Mutating a nanobody against a Burkholderiales poly A polymerase head domain-containing protein

The target was a poly A polymerase head domain-containing protein from Burkholderiales.

Target sequence, possibly a single domain: MTLNDLQDLITLASPLFPYSVIGGGAVRDAFLGAPIKDVDLFVDVRSTSALEFDVQAERFAKLLGGPLLTHAAGSVTGHLSTYHIPRKDLPTVELLPVVRDVYQDVHDYDFALSQILMTPTGLLYTPAFQLDVRNLDITYTKKVRQEKSASRLVRLRNKYPNYRPKNCEVLL

Starting nanobody, numbered sequentially rather than by an antibody scheme: QVQLVESGGGLVQPGGRLRLSCAASGFISGIYMMQWYRQSPGTERELVAAINLNADFIDYGDSVKGRFTISRDNAKTTVYLEMNSLKPEDTATYYCSAVKPAGTYWGRGTQVTVSS

A model of the two together, with the target as the first chain:
Amino acid sequence: MTLNDLQDLITLASPLFPYSVIGGGAVRDAFLGAPIKDVDLFVDVRSTSALEFDVQAERFAKLLGGPLLTHAAGSVTGHLSTYHIPRKDLPTVELLPVVRDVYQDVHDYDFALSQILMTPTGLLYTPAFQLDVRNLDITYTKKVRQEKSASRLVRLRNKYPNYRPKNCEVLL
Amino acid sequence: QVQLVESGGGLVQPGGRLRLSCAASGFISGIYMMQWYRQSPGTERELVAAINLNADFIDYGDSVKGRFTISRDNAKTTVYLEMNSLKPEDTATYYCSAVKPAGTYWGRGTQVTVSS
Repeated sequence: MTLNDLQDLITLASPLFPYSVIGGGAVRDAFLGAPIKDVDLFVDVRSTSALEFDVQAERFAKLLGGPLLTHAAGSVTGHLSTYHIPRKDLPTVELLPVVRDVYQDVHDYDFALSQILMTPTGLLYTPAFQLDVRNLDITYTKKVRQEKSASRLVRLRNKYPNYRPKNCEVLL
Repeated sequence: QVQLVESGGGLVQPGGRLRLSCAASGFISGIYMMQWYRQSPGTERELVAAINLNADFIDYGDSVKGRFTISRDNAKTTVYLEMNSLKPEDTATYYCSAVKPAGTYWGRGTQVTVSS
């Protein structure tokens, strides 16, 4: 999938999920010309009932031509914890209901290269993302080690061997 | 495997304008970024401007921001650098580059000289 494909996807999703973005590795990898495995579509559900979200998720899966695979969340969020829309010969779309402002998530990614979103109006990225693209760096943005950050650094270095780790000492 | 040909350089007076072009040919599949760099004698090569395939990411070096404009054609094989309000400090060899995941390709450069 390309950046255009991600734009088309969020444009298709927007009438069903008005506060939604595509985030995580898919937008970074499409931007840098790498293959995409999964597409994470974050949906702010603070104003959406669980029933309404499930109805719209089923409609979206039908638009994509795939089944909606769900797993009950239990008592933590009141929403299903996983929504997967597998597609033949295309990346799986993961619907991720969240109870926060999805635009603020761009600042929370542990690597600056991941601080990019696809929104209904186009790309949104941080100054740190822009600098890493300019300088060919893989910058860790946190002061402490987070659980998955070390393994993510290994994957990023394998995908982007021309990029240099920066501020990654805490992950060693 | 990718050939880049710059054109449009020359001699211009301070305050003048130039338009540089870079044509990409050969195996252009997988190019995700096109860039302009410049280098003056005795200096390191510096970023002037960058544009991605869809023109929805554009970056400028601090010294040219507001004066230079990068663009590309609809066929996405040619990129342009519109240079306005040229200064003697803009005198350099201007290089086009094309970036793929595996590495960067460079043109031979075109000379821009800004002098009274």

All structures and changes in binding below were computed, not measured.

The first variant was P101G, in the nanobody's CDR3, where Pro101 rested against the target's Gly33. It underperformed the starting design in silico and was dropped. The model could not place it reliably on the target, perhaps because glycine removed a contact and loosened the loop.

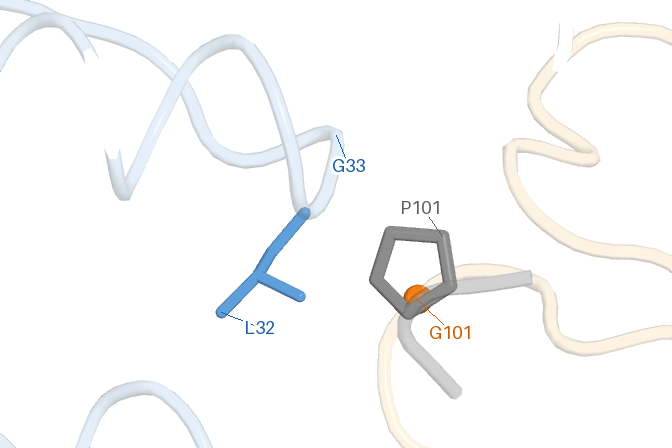
P101G near target Leu32 and Gly33, with the old side chain gray, the new one orange and target residues blue. Each close-up shows one of several predicted models, with close polar atoms joined by dashes; the description keeps to bonds found in a majority of the models.

P101N replaced the same proline, next to target Gly33, with a small polar residue. This was predicted to improve binding, and it became the baseline, the design on which further mutations were made. Asn101 hydrogen bonded to the backbone of target Lys159 and lay against Tyr160, so the gain probably came from reaching a different target loop.

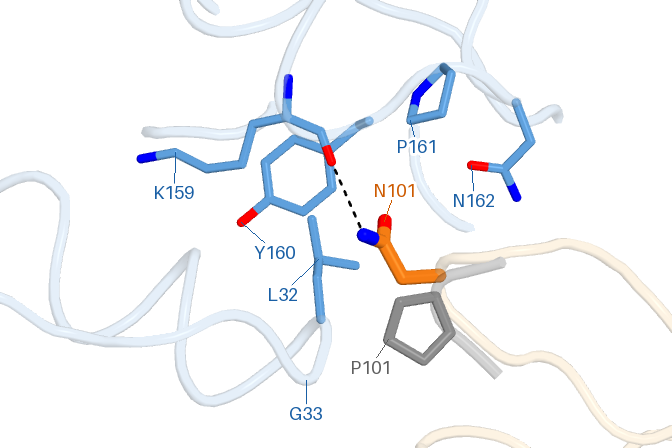
P101N with target Gly33, Lys159, Tyr160 and Asn162.

T104D changed a CDR3 threonine that only grazed the target's Leu136. The variant was much less likely to bind, by the model, and was discarded. No dependable complex emerged, but a carboxylate beside a leucine might lose water without gaining a polar partner.

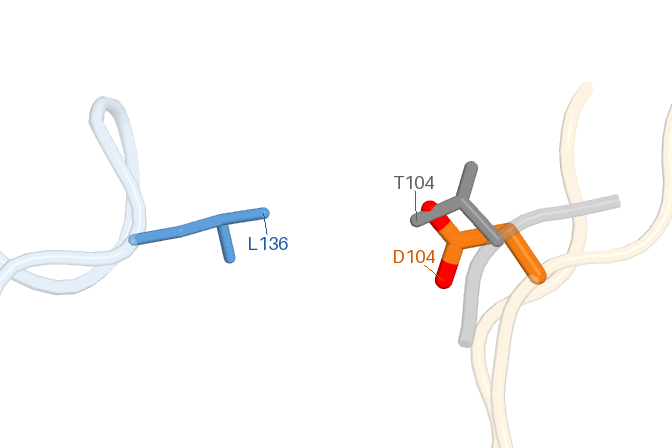
T104D beside target Leu136.

In CDR2, D59W replaced an aspartate that sat against target Gln130, hydrogen bonded to it and formed a salt bridge with Arg134. The mutation was expected to reduce affinity sharply, so Asp59 stayed. The variant's position on the target was uncertain. Tryptophan cannot pair its charge with arginine as aspartate can, being neutral, and its bulk may also have fitted poorly against this helix.

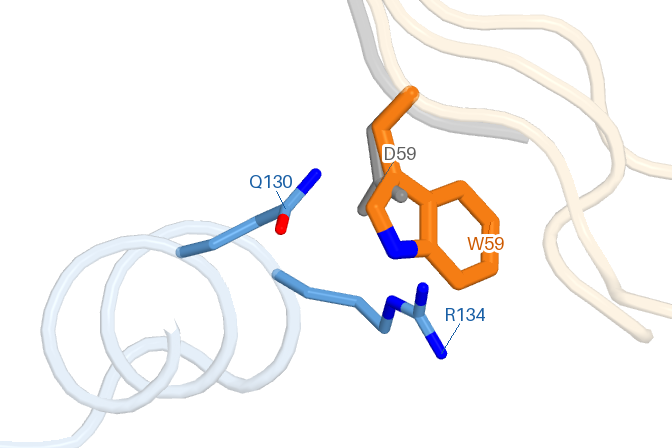
D59W laid onto the earlier design's pose, with target Gln130 and Arg134.

N52H altered a CDR2 asparagine in contact with the target's Phe31. It outperformed the baseline in silico and was carried forward with P101N. His52 kept that contact and added a hydrogen bond to the Phe31 backbone, a plausible source of the gain. Elsewhere, the backbone of nanobody Tyr60 gained a hydrogen bond to target Arg134. In exchange, nanobody Asn54 and Asn101 lost their hydrogen bonds to target Asn4 and Lys159, and nanobody Asp56 lost its packing against target Leu123.

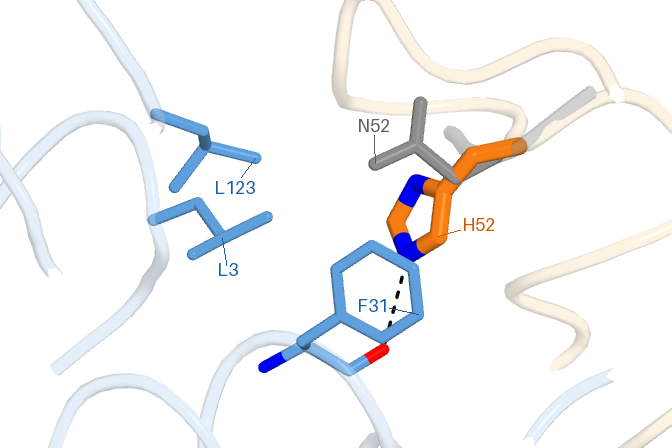
N52H with target Leu3, Phe31 and Leu123.

Y32S/A55M/D56E spanned CDR1 and CDR2. Tyr32 had leaned on target Leu32 and Ala55 on target Leu123, while Asp56 just brushed target Tyr125. The combination was predicted to impair binding severely and was not kept. It gave no trustworthy binding mode. Losing the aromatic ring at position 32 may have mattered, but the three effects could not be separated.

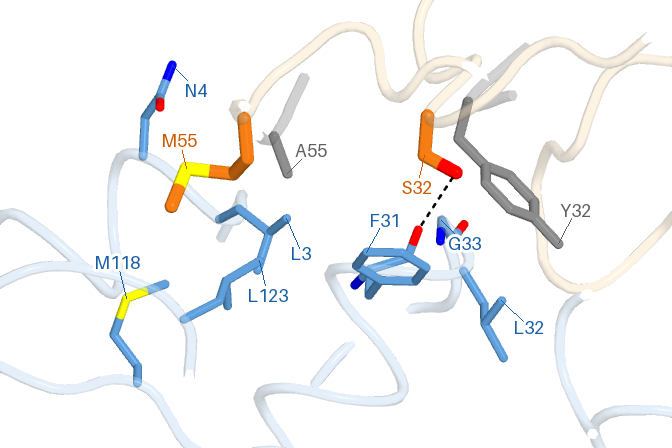
Y32S and A55M among target residues including Leu3, Phe31, Leu32 and Leu123.

M33I exchanged a CDR1 methionine, which lay against target Phe31, for a shorter, branched hydrophobic residue. It was expected to enhance affinity and joined the baseline. Ile33 made only glancing contact with target Phe31 and Val133, so the contacts did not explain the gain. A less flexible side chain may have helped to steady the loop.

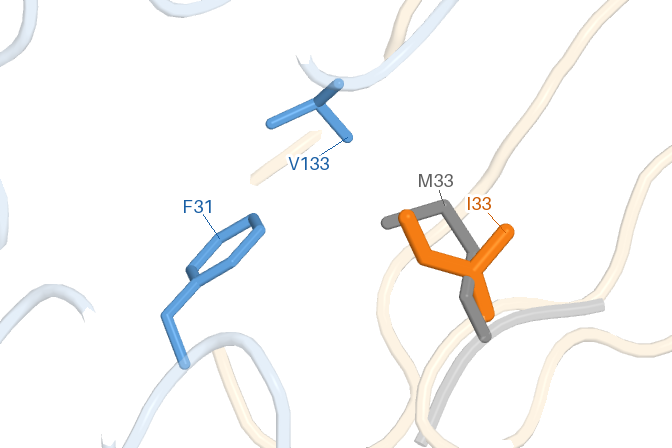
M33I with target Phe31 and Val133.

H52M removed the histidine that both touched target Phe31 and hydrogen bonded to its backbone. This variant underperformed by a wide margin in silico, and His52 was retained. The model found no convincing placement for it. Methionine offers hydrophobic surface but no side-chain donor, which suggested that the hydrogen bond or the flat ring was important.

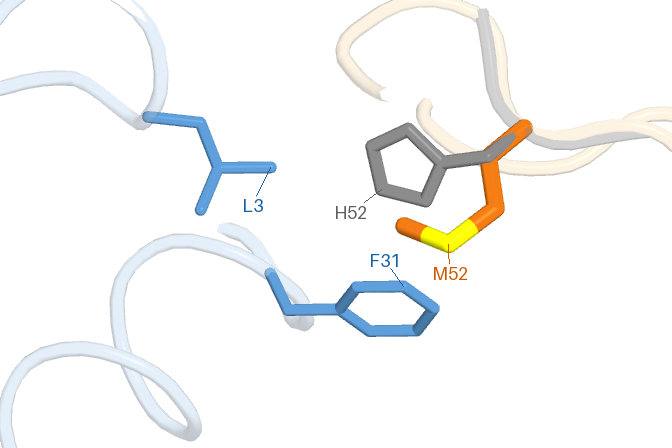
H52M laid onto the earlier design's pose, with target Leu3 and Phe31.

Next came Y32I/D56E/I58L. By now Tyr32 hydrogen bonded to target Tyr163 as well as contacting Leu32, while the nanobody's Asp56 and Ile58 skimmed target Tyr125 and Gln130, respectively. By the model, the variant was far less likely to bind, and it was set aside. Ile32 nestled against target Leu32 and Gly33, Glu56 remained peripheral, and Leu58 made a backbone hydrogen bond to target Gln130. The lost bond to Tyr163 was a likely cost, although the other mutations could have contributed.

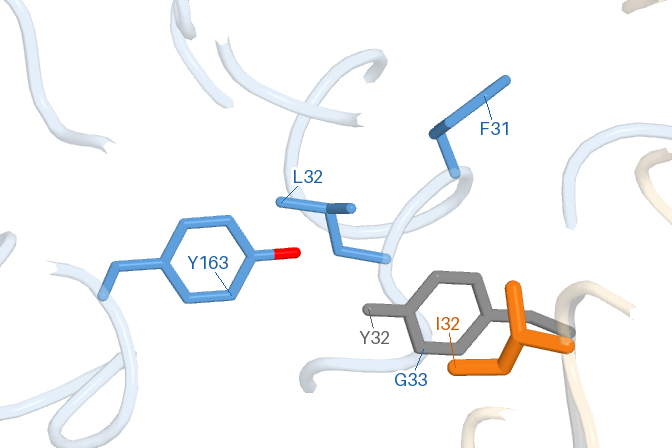
Y32I with target Phe31, Leu32, Gly33 and Tyr163.

I33D/F57Y/I58L changed two lightly engaged isoleucines, Ile33 near target Phe31 and Val133 and Ile58 near target Gln130. It also changed Phe57, which was seated among target Phe31, Tyr125, Gln130 and Val133. A large drop in affinity was expected, and the baseline stood. The complex could not be modelled with confidence. Adding a charge and a hydroxyl to a mostly hydrophobic patch may have been costly, though neither was tested alone.

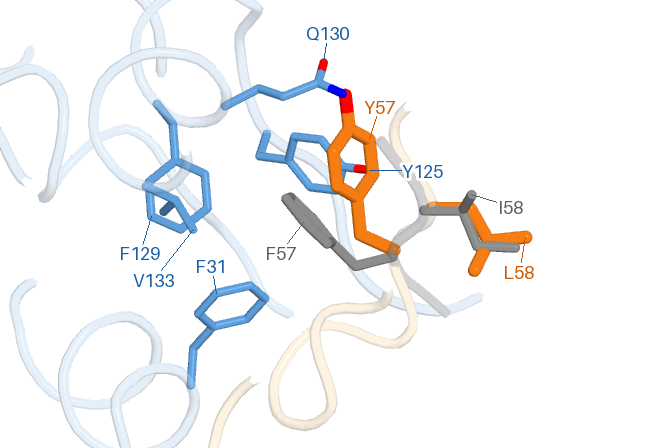
F57Y and I58L laid onto the earlier design's pose, with target Phe31, Tyr125, Phe129, Gln130 and Val133.

Y32F removed only the hydroxyl from the tyrosine that contacted target Leu32 and bonded to Tyr163. It was predicted to impair binding greatly and was rejected. Phe32 still rested on target Leu32 but could not make the hydrogen bond. With the ring preserved, this was the clearest sign that the hydroxyl itself mattered.

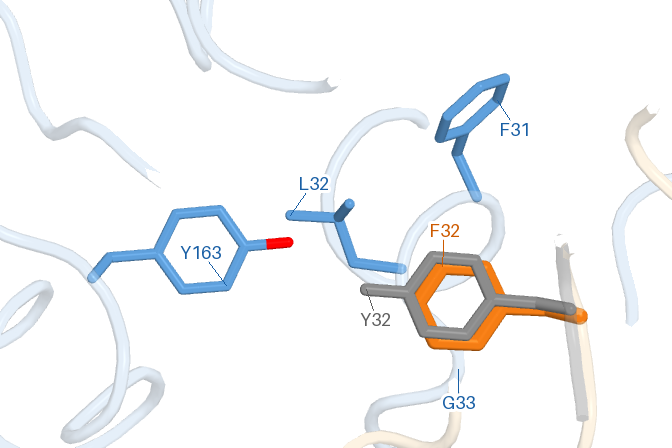
Y32F with target Leu32 and Tyr163.

Y32N put a short polar side chain in place of that same tyrosine, the partner of target Leu32 and Tyr163. It heavily underperformed in silico, leaving Tyr32 in place. Asn32 only skirted the target stretch from Ala30 to Gly33 and made no bond to Tyr163. Polarity apparently was not enough without the reach and packing of the ring.

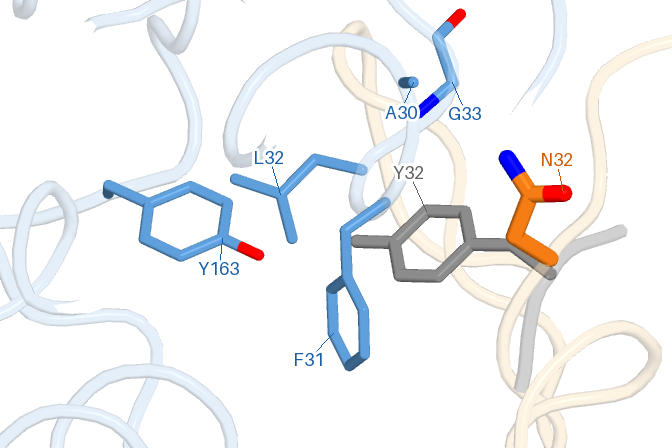
Y32N with target Ala30, Phe31, Leu32, Gly33 and Tyr163.

I33Y/D59Y/T104F introduced an aromatic residue into each CDR. Ile33 had lightly touched target Phe31 and Val133, Asp59 had bonded to target Gln130 and Arg134, and Thr104 had grazed target Leu136. The model rated binding much less likely, and none of the three was kept. It settled on no clear orientation. Loss of the salt bridge would fit the D59W result, but crowding by the new rings was also possible.

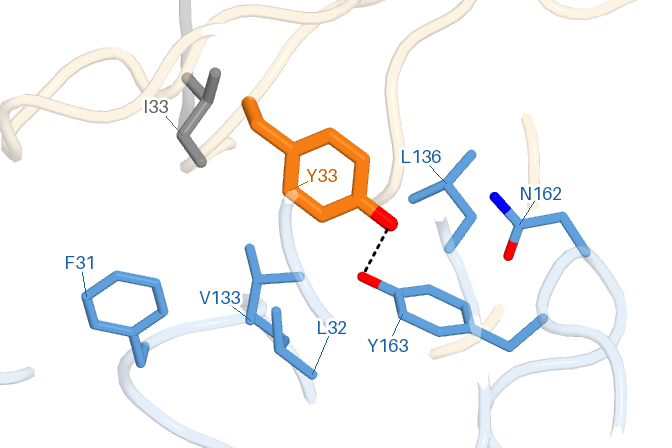
I33Y among target residues including Phe31, Val133, Leu136 and Tyr163.

G103D added a charged side chain to a CDR3 glycine at the edge of contact with target Asn162. Affinity was expected to fall steeply, so the glycine remained. No reliable bound structure was obtained. The position may have had little room, or the loop may have needed backbone angles that glycine adopts most easily.

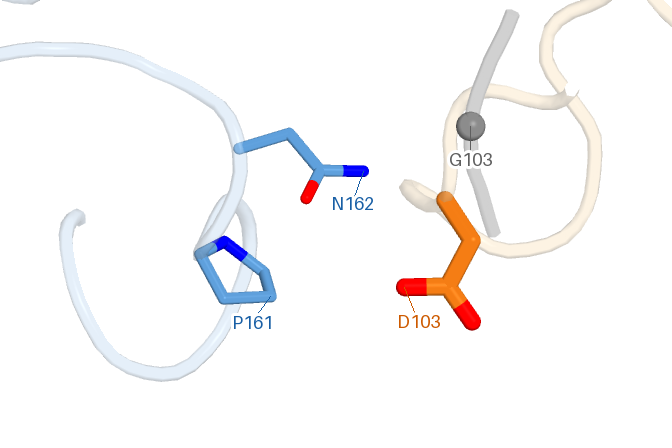
G103D beside target Pro161 and Asn162.

D56N/N101L/T104V changed three residues with only marginal contacts: Asp56 with target Tyr125, Asn101 with target Leu32, Lys159, Tyr160 and Asn162, and Thr104 with target Leu136. The variant was predicted to improve binding, and all three mutations entered the baseline. Leu101 fitted against target Ala34 and Tyr160 and made a backbone hydrogen bond to Asn162, while nanobody Phe57 picked up contact with target Phe129. Asn56 and Val104 stayed marginal. Better hydrophobic packing by the leucine was a reasonable explanation, but no variant isolated it.

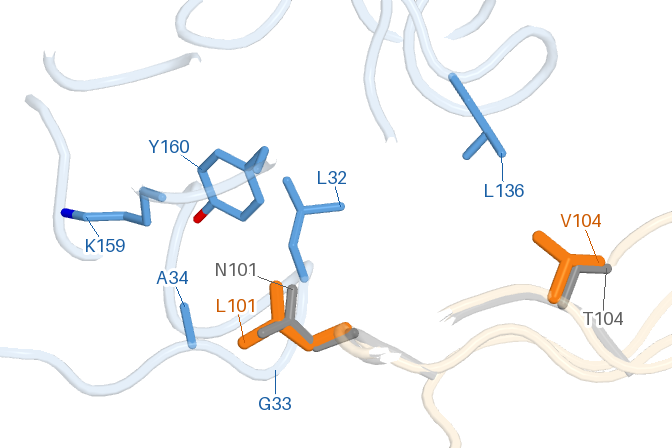
N101L and T104V with target residues including Ala34, Leu136 and Tyr160.

In I33V/N54D/D59S, the old Ile33 had brushed target Phe31 and Val133, Asn54 had just reached target Leu3 and Asn4, and Asp59 had held target Gln130 and Arg134. This set underperformed badly in silico and was dropped. Its binding mode was unresolved. Like the other variants lacking Asp59, it gave up the charge facing Arg134, a likely but unproven cause.

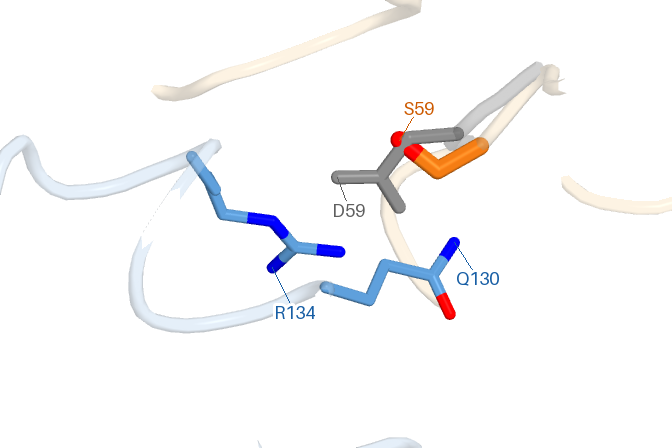
D59S laid onto the earlier design's pose, with target Gln130 and Arg134.

H52F/A55V/G103A replaced the histidine bonded to target Phe31, an alanine now in faint contact with target Leu3 and Leu123, and the glycine near target Asn162. Binding was predicted to be strongly impaired, and the baseline was unchanged. The model could not position this variant with any certainty. Phenylalanine lacks histidine's hydrogen-bond donor, which echoed H52M, though added bulk at 55 or 103 could also have been responsible.

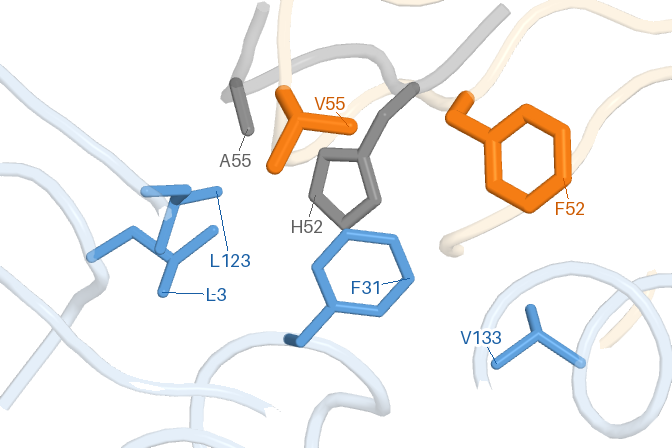
H52F and A55V with target Leu3, Phe31, Leu123 and Val133.

N54H changed the CDR2 asparagine that lightly touched target Leu3 and Asn4. Predicted binding was essentially unchanged, and Asn54 was kept. His54 only grazed target Leu3, consistent with a rim position that contributed little.

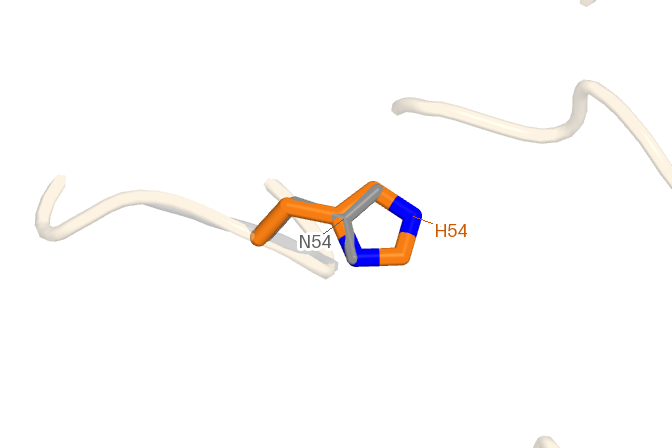
N54H, with no target residue close enough to be drawn.

The best design overall was M33I/N52H/D56N/P101L/T104V. It far outperformed the starting nanobody in silico, and its interface was modelled with confidence.

Its sequence was: QVQLVESGGGLVQPGGRLRLSCAASGFISGIYIMQWYRQSPGTERELVAAIHLNANFIDYGDSVKGRFTISRDNAKTTVYLEMNSLKPEDTATYYCSAVKLAGVYWGRGTQVTVSS

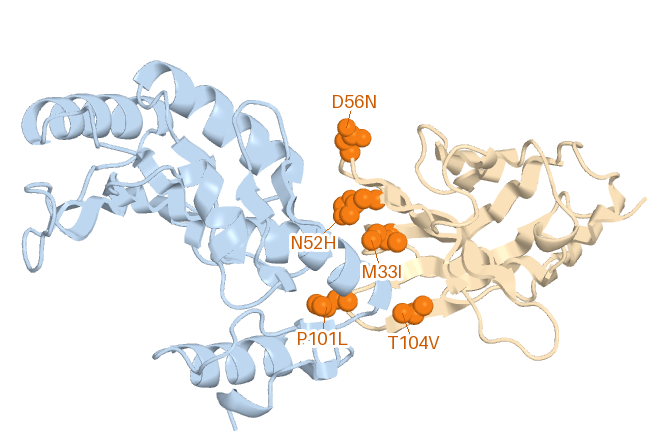
The whole final complex, with the target pale blue, the nanobody pale orange and side chains that differ from the start as orange spheres.

For this target, the predictions favored a hydrophobic center surrounded by well-placed polar bonds. Nanobody Phe57 covered target Phe31, Tyr125, Phe129, Gln130 and Val133, although it was never mutated alone. Position 52 did best with histidine, which could both pack against target Phe31 and bond to its backbone. Position 32 called for tyrosine, with its ring on target Leu32 and its hydroxyl reaching Tyr163. Position 59 favored aspartate opposite target Gln130 and Arg134, and the nanobody's framework supported that arginine through Leu47 and the Tyr60 backbone.

In CDR3, the preferred design had leucine at 101 against target Ala34 and Tyr160, with backbone hydrogen bonds from nanobody Leu101 and Ala102 to target Asn162. In CDR1, isoleucine was preferred to methionine at 33, while CDR2 position 54 accepted either asparagine or histidine. The predictions argued against removing the Tyr32 hydroxyl, the His52 donor or the Asp59 charge, and against glycine at 101. They also disfavored aspartate at 103 or 104, where even positions with very little contact proved sensitive in the model.